User: What is the target?

Reply: It is an AlpA family transcriptional regulator from Desulfovibrio, possibly just one domain. The site spans two helices, nearby strands and loops, and the C-terminal tail.

User: Here is the target sequence: MYQERQERLIRAPEFMELLGIKKSKFYAAKKEGKIPSPVSLTKRSKAWPASTVERVIEDIKSGQLSL

And here is the starting design, a 94-residue minibinder: PSRALRAARRIKREIRRVARQLERPRPDVRRIRREARRIQREIKRSALSKGARNMGNAQLDNLLIALRQGDLENAREVIRGAVRYLDYVERKLQ

Predicted structure:
Amino acid sequence: MYQERQERLIRAPEFMELLGIKKSKFYAAKKEGKIPSPVSLTKRSKAWPASTVERVIEDIKSGQLSL
Amino acid sequence: PSRALRAARRIKREIRRVARQLERPRPDVRRIRREARRIQREIKRSALSKGARNMGNAQLDNLLIALRQGDLENAREVIRGAVRYLDYVERKLQ
């Protein structure tokens, strides 16, 4: 599968919704290194590749990551 | 220390080396991209758990995206996040 070619970028509100957590827990987890840093959509906006988001979700489901 | 812990420490050192290269005023982006891909191969064959291998490589994928975007400051933030992820992995293994 060609991740780079077809990958949409997911902004923080959607990522939080997919994880089922609120802003404070999301950003605490990011500060702890549990949520990867995003990439740029524009000069002033950041987002995560869908593959990154899926990896976080899969690790939580498998018990390998706890937020 | 366990084999996984030694791998996490080694991979973190390699990633920190790339971070230093990125901090230079005019980083050699082509060389940094090659080094990132080499580290991804090292992660794949390492003693890290499957989850840690996959997440470590996802961090380096994000670095490569930031470099293709020409966004050096974001690339620096991404690689610092990769170091923090490996710190988390080390904490779990200690």
């Amino acid at each position: 599968m060609y991740q780079e070619r077809q990958e949409r970028l997911i902004r923080a509100p959607e990522f939080m919704e997919l994880l089922g957590i609120k802003k404070s827990k999301f950003y605490a987890a990011k500060k702890e290194g549990k949520i990867p840093s995003p990439v740029s959509l524009t000069k002033r906006s950041k987002a995560w590749p869908a593959s990154t988001v899926e990896r976080v979700i899969e690790d939580i489901k498998s018990g390998q990551l706890s937020l | 220390p366990s084999r996984a812990l030694r791998a996490a420490r080694r991979i973190k050192r390699e990633i920190r080396r790339v971070a230093r290269q990125l901090e230079r005023p005019r980083p050699d982006v082509r060389r940094i991209r090659r080094e990132a891909r080499r580290i991804q191969r090292e992660i794949k064959r390492s003693a890290l758990s499957k989850g840690a291998r996959n997440m470590g490589n996802a961090q380096l994928d994000n670095l490569l995206i930031a470099l293709r975007q020409g966004d050096l400051e974001n690339a620096r933030e991404v690689i610092r996040g990769a170091v923090r992820y490996l710190d988390y992995v080390e904490r779990k293994l200690q």

How should I read the results?

Reply: All structures and binding outcomes here are computed, and none is measured. Each mutant alters the binder and is compared with the baseline, the best design so far.

User: What about Y to I at position 85? The tyrosine grazes target G33.

Reply: This is predicted to destabilize the complex. No reliable pose emerges, and so faint a contact hardly explains the loss.

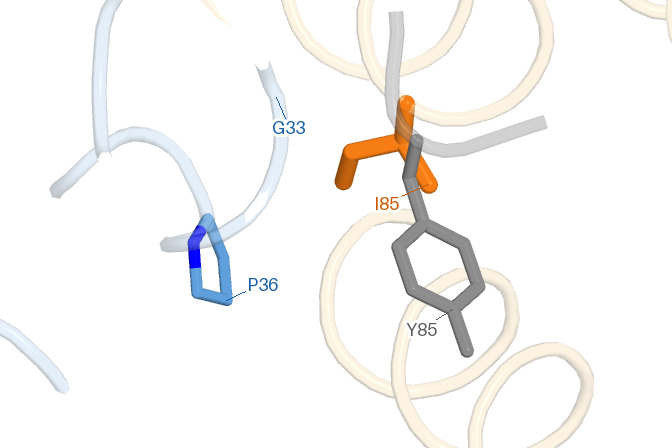
Y to I at position 85 near target G33 and P36, with the old side chain gray, the new one orange and target residues blue. Each close-up shows one of several predicted models, with close polar atoms joined by dashes; a bond that most other predictions lack is treated as absent in the text.

User: Take N to F at position 54 with N to K at position 74. Binder N54 rests against target R55, while N74 hydrogen-bonds to the target's P38 backbone and K46.

Reply: The mutant is expected to be a weaker binder, and its placement is uncertain. Lysine may repel target K46, but either change could be responsible.

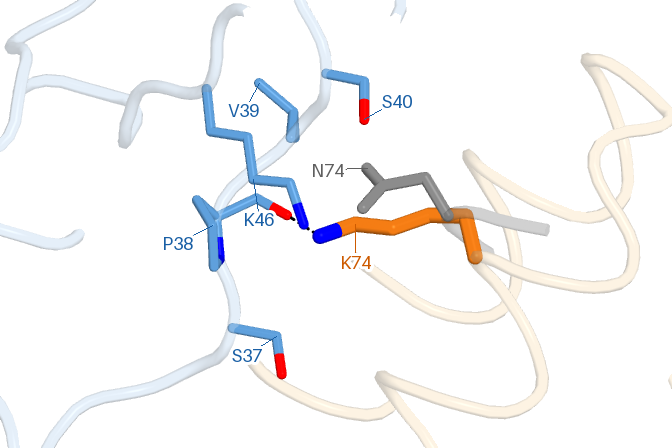
N to K at position 74, near target S37 through S40 and K46.

User: And N to I at position 74 with Y to W at position 85, the residues facing target P38 and K46, and G33, respectively?

Reply: The pair is predicted to destabilize the complex, leaving no dependable pose. Isoleucine cannot make asparagine's side-chain hydrogen bonds, though tryptophan's bulk may also matter.

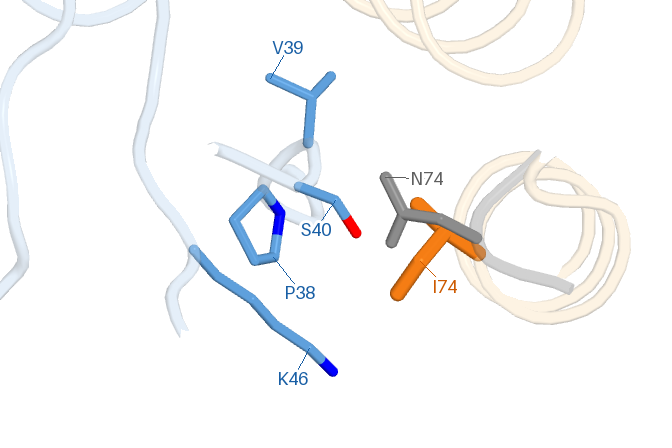
N to I at position 74, near target P38, V39, S40 and K46.

User: What does Y to Q at position 88 do? The ring lies against target K34 and L65.

Reply: A weaker binder is expected. The new contacts are unclear, but glutamine probably covers those side chains' nonpolar carbons less well.

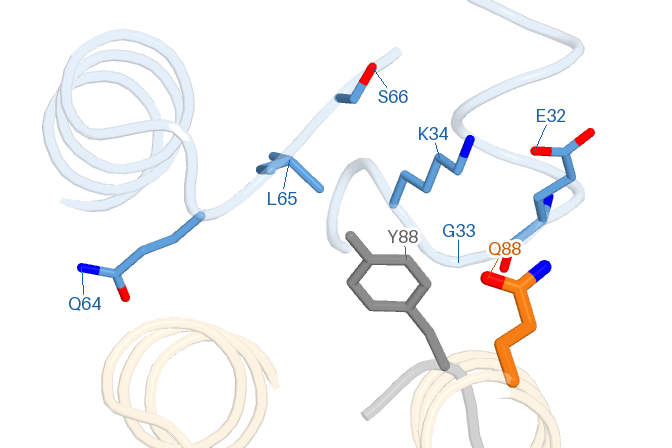
Y to Q at position 88, near target E32 through K34 and Q64 through S66.

User: How about G to H at position 81, where glycine just brushes target S37?

Reply: It is predicted to destabilize the complex. The pose is unresolved; perhaps a ring cannot fit where the helix passes the target's loop.

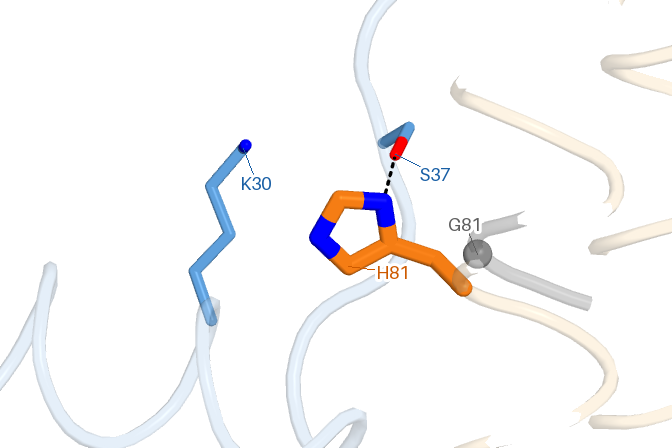
G to H at position 81, near target K30 and S37.

User: Consider Q to E at position 59 with K to P at position 92. The glutamine touches target P36, and the lysine hydrogen-bonds to the target's Q64 backbone.

Reply: Predicted stability is about the same, so the baseline stays. Without a trustworthy pose, this says little about either change.

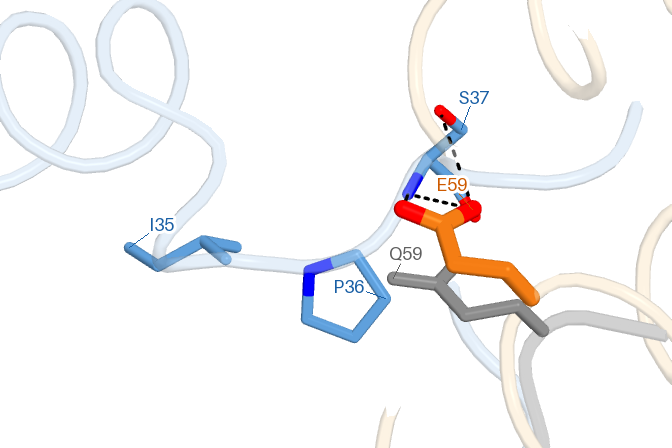
Q to E at position 59, near target I35, P36 and S37.

User: What of V to Y at position 78 with R to N at position 84? The valine sits against target S37, and the arginine near the like charge of target K30.

Reply: Expect a weaker binder, with no settled pose. Tyrosine may crowd the loop, outweighing any relief from repulsion, but the effects cannot be separated.

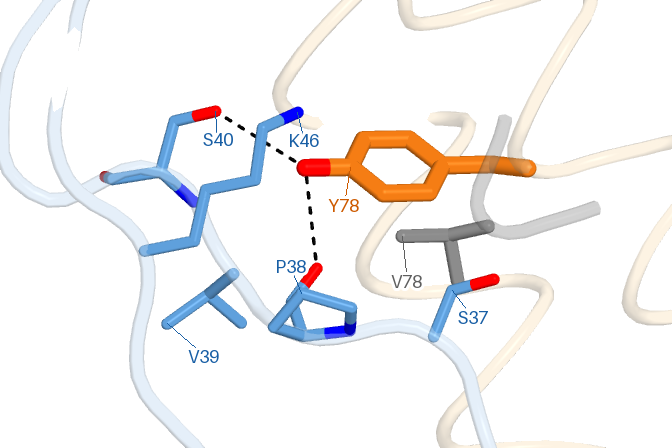
V to Y at position 78, near target S37 through S40 and K46.

User: And N to V at position 62? The asparagine hydrogen-bonds to the target's S37 backbone and T52, and touches its V39 and P49.

Reply: Predicted binding is essentially unchanged, and the baseline holds. Valine keeps only the target V39 contact, while binder N74 trades its bond to target K46 for the S40 backbone. Nonpolar packing may offset the lost bonds.

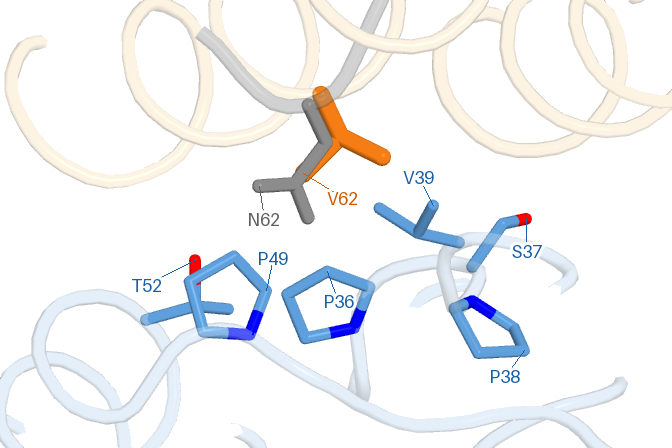
N to V at position 62, near target P36 through V39, P49 and T52.

User: What about Y to R at position 88, replacing the ring on target K34 and L65?

Reply: The change is predicted to destabilize the complex, and no clear pose forms. Like glutamine, arginine probably packs less well here, and it may also repel target K34.

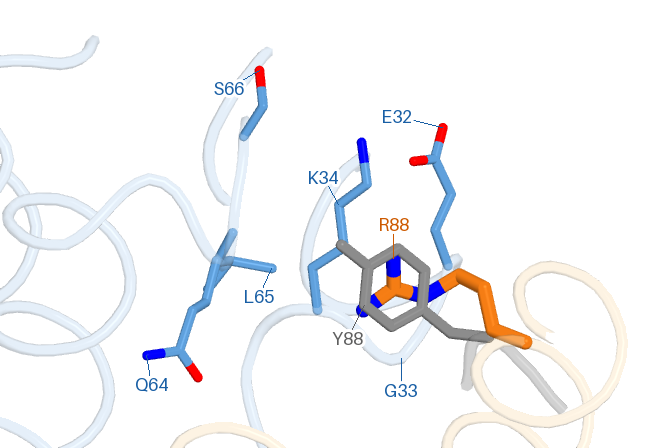
Y to R at position 88, near target E32 through K34 and Q64 through S66.

User: How does R to D at position 80 fare? The arginine has no persistent target contact.

Reply: The mutant is expected to be a much stronger binder and becomes the baseline. Aspartate makes no lasting contact either. Binder R91 gains a hydrogen bond to the target's E32 backbone, N74 switches from target K46 to the S40 backbone, and N62 loses its bond to target S37. The benefit looks indirect, perhaps from less positive charge facing a lysine-rich surface.

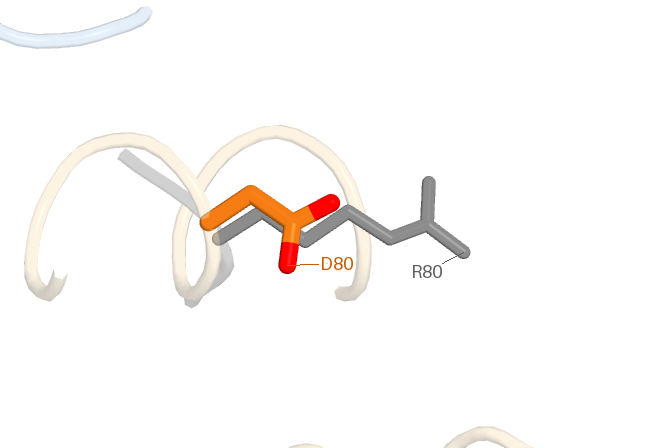
R to D at position 80, with no target residue close enough to draw.

User: What about N to H at position 54, which leans on target R55?

Reply: It is predicted to destabilize the complex greatly. The pose is uncertain, but both rings tried here accompany losses, suggesting limited room.

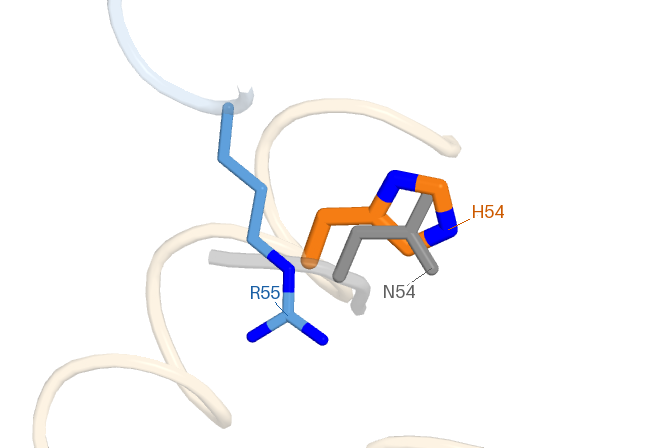
N to H at position 54, beside target R55.

User: Take M to L at position 55 with K to L at position 92. The methionine nestles against target P36, R55 and V56; the lysine bonds to the target's Q64 backbone.

Reply: Together they are predicted to stabilize the complex, and both join the baseline. Binder L55 keeps those contacts, while L92 only skims target Q64. The less flexible leucine may suit the nonpolar patch, though neither change can take the credit alone.

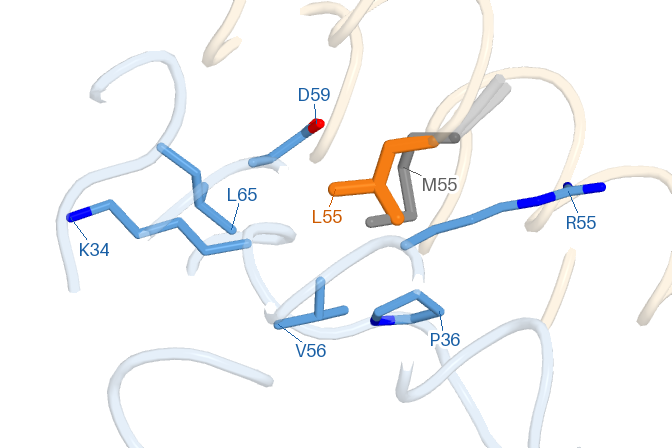
M to L at position 55, near target K34, P36, R55, V56, D59 and L65.

User: And N to M at position 74, where asparagine bonds to the target's P38 backbone and lies beside K46?

Reply: A far weaker binder is expected. Methionine rests on target V39 and K46 without hydrogen-bonding, so packing apparently cannot replace the amide.

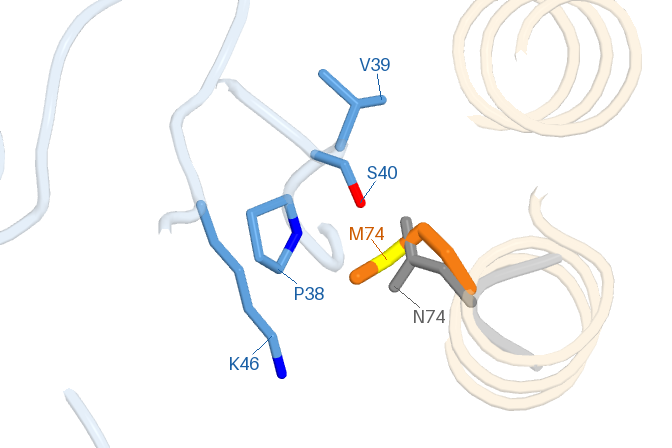
N to M at position 74, near target P38, V39, S40 and K46.

User: What does L to N at position 55 do? The leucine covers target P36, R55 and V56.

Reply: This is predicted to destabilize the complex sharply. Asparagine only grazes target G33, K34, P36 and D59, and binder Y88 loses a bond to the target's S66 backbone. A polar amide probably fills this greasy patch poorly.

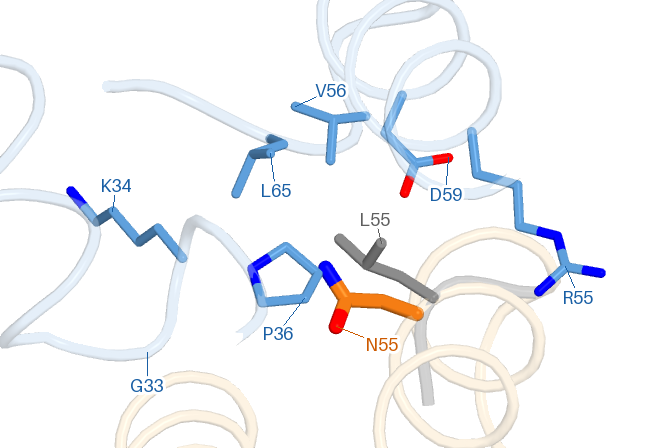
L to N at position 55, near target G33, K34, P36, R55, V56, D59 and L65.

User: How about N to D at position 74, again at the bond to the target's P38 backbone?

Reply: The mutant is expected to be a much weaker binder, with no reliable pose. Aspartate matches asparagine's shape but cannot donate a hydrogen bond, which backbone carbonyls would need.

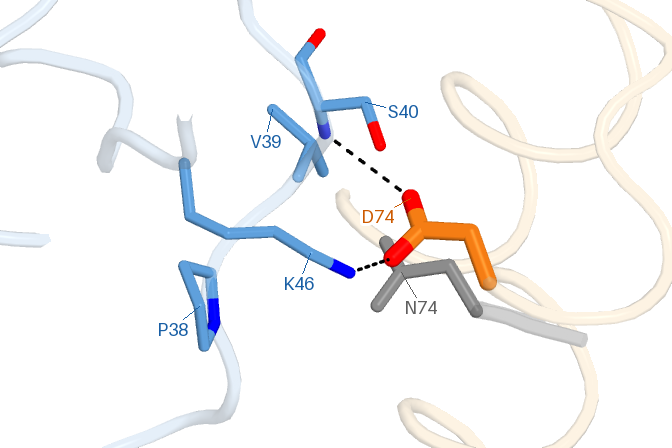
N to D at position 74, near target P38, V39, S40 and K46.

User: And L to R at position 55, against target P36, R55 and V56?

Reply: The prediction is a heavily destabilized complex of uncertain geometry. Arginine would likely bury a charge on a nonpolar patch, next to the target's own R55.

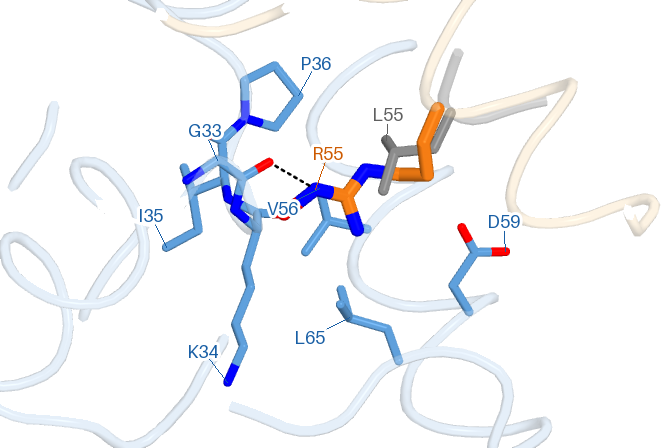
L to R at position 55, near target G33 through P36, V56, D59 and L65.

User: What if L to R at position 55 comes with N to S at position 74? The old residues meet the target's P36 patch and P38 backbone, respectively.

Reply: This too is expected to be a far weaker binder, without a clear pose. Arginine alone already gives a large loss, so serine's effect is unknown.

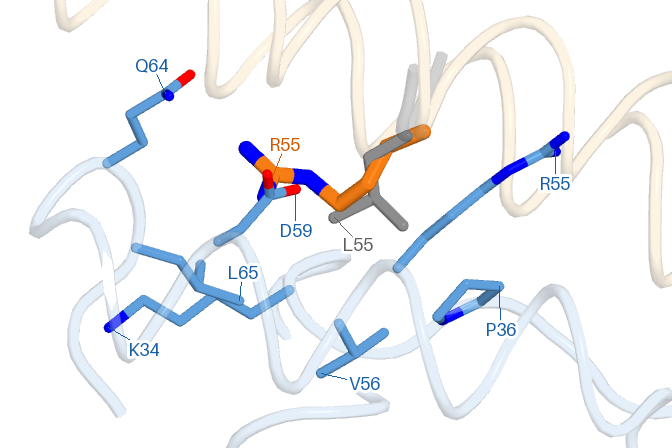
L to R at position 55, near target K34, P36, R55, V56, D59, Q64 and L65.

User: What about Q to N at position 59, which touches target P36?

Reply: It is predicted to stabilize the complex greatly and enters the baseline. Asparagine still touches target P36, and binder Y88 loses its bond to the target's S66 backbone. The contacts do not explain the gain, though a shorter side chain may fit more snugly.

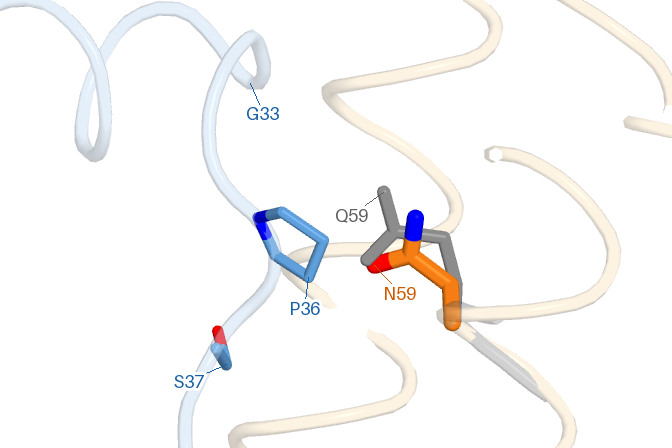
Q to N at position 59, near target G33, P36 and S37.

User: Which design is best overall?

Reply: That mutant, expected to be a far stronger binder than the start, with a confidently modelled interface. It carries M to L at position 55, Q to N at position 59, R to D at position 80 and K to L at position 92.

Its sequence is: PSRALRAARRIKREIRRVARQLERPRPDVRRIRREARRIQREIKRSALSKGARNLGNANLDNLLIALRQGDLENAREVIDGAVRYLDYVERLLQ

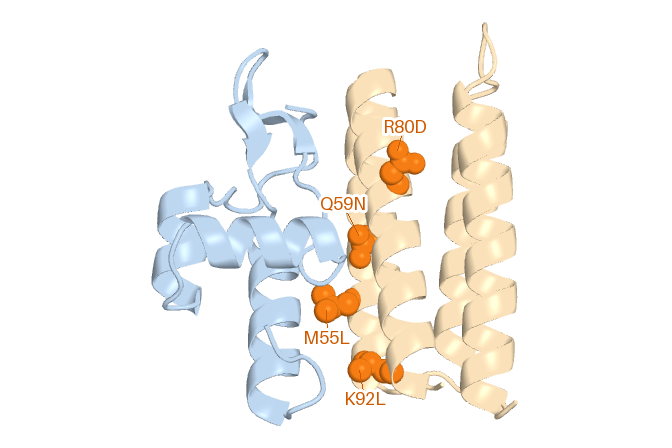
The final complex, with the target pale blue, the binder pale orange and the changed side chains as orange spheres.

User: So what does this target want from a binder?

Reply: The predictions favor a nonpolar side chain such as leucine at binder position 55, over target P36, R55 and V56, and tyrosine at 88, against target K34 and L65. They favor asparagine at 74, bonding to the target's P38 and S40 backbone, asparagine at 59, and aspartate over arginine at 80. In the final model, binder D61 and E77 also form salt bridges with target R55 and K46. Position 62 tolerates valine, while 85 does best left as tyrosine.

They disfavor polar or charged residues at 55, glutamine or arginine at 88, rings at 54 and 81, and losing the amide at 74.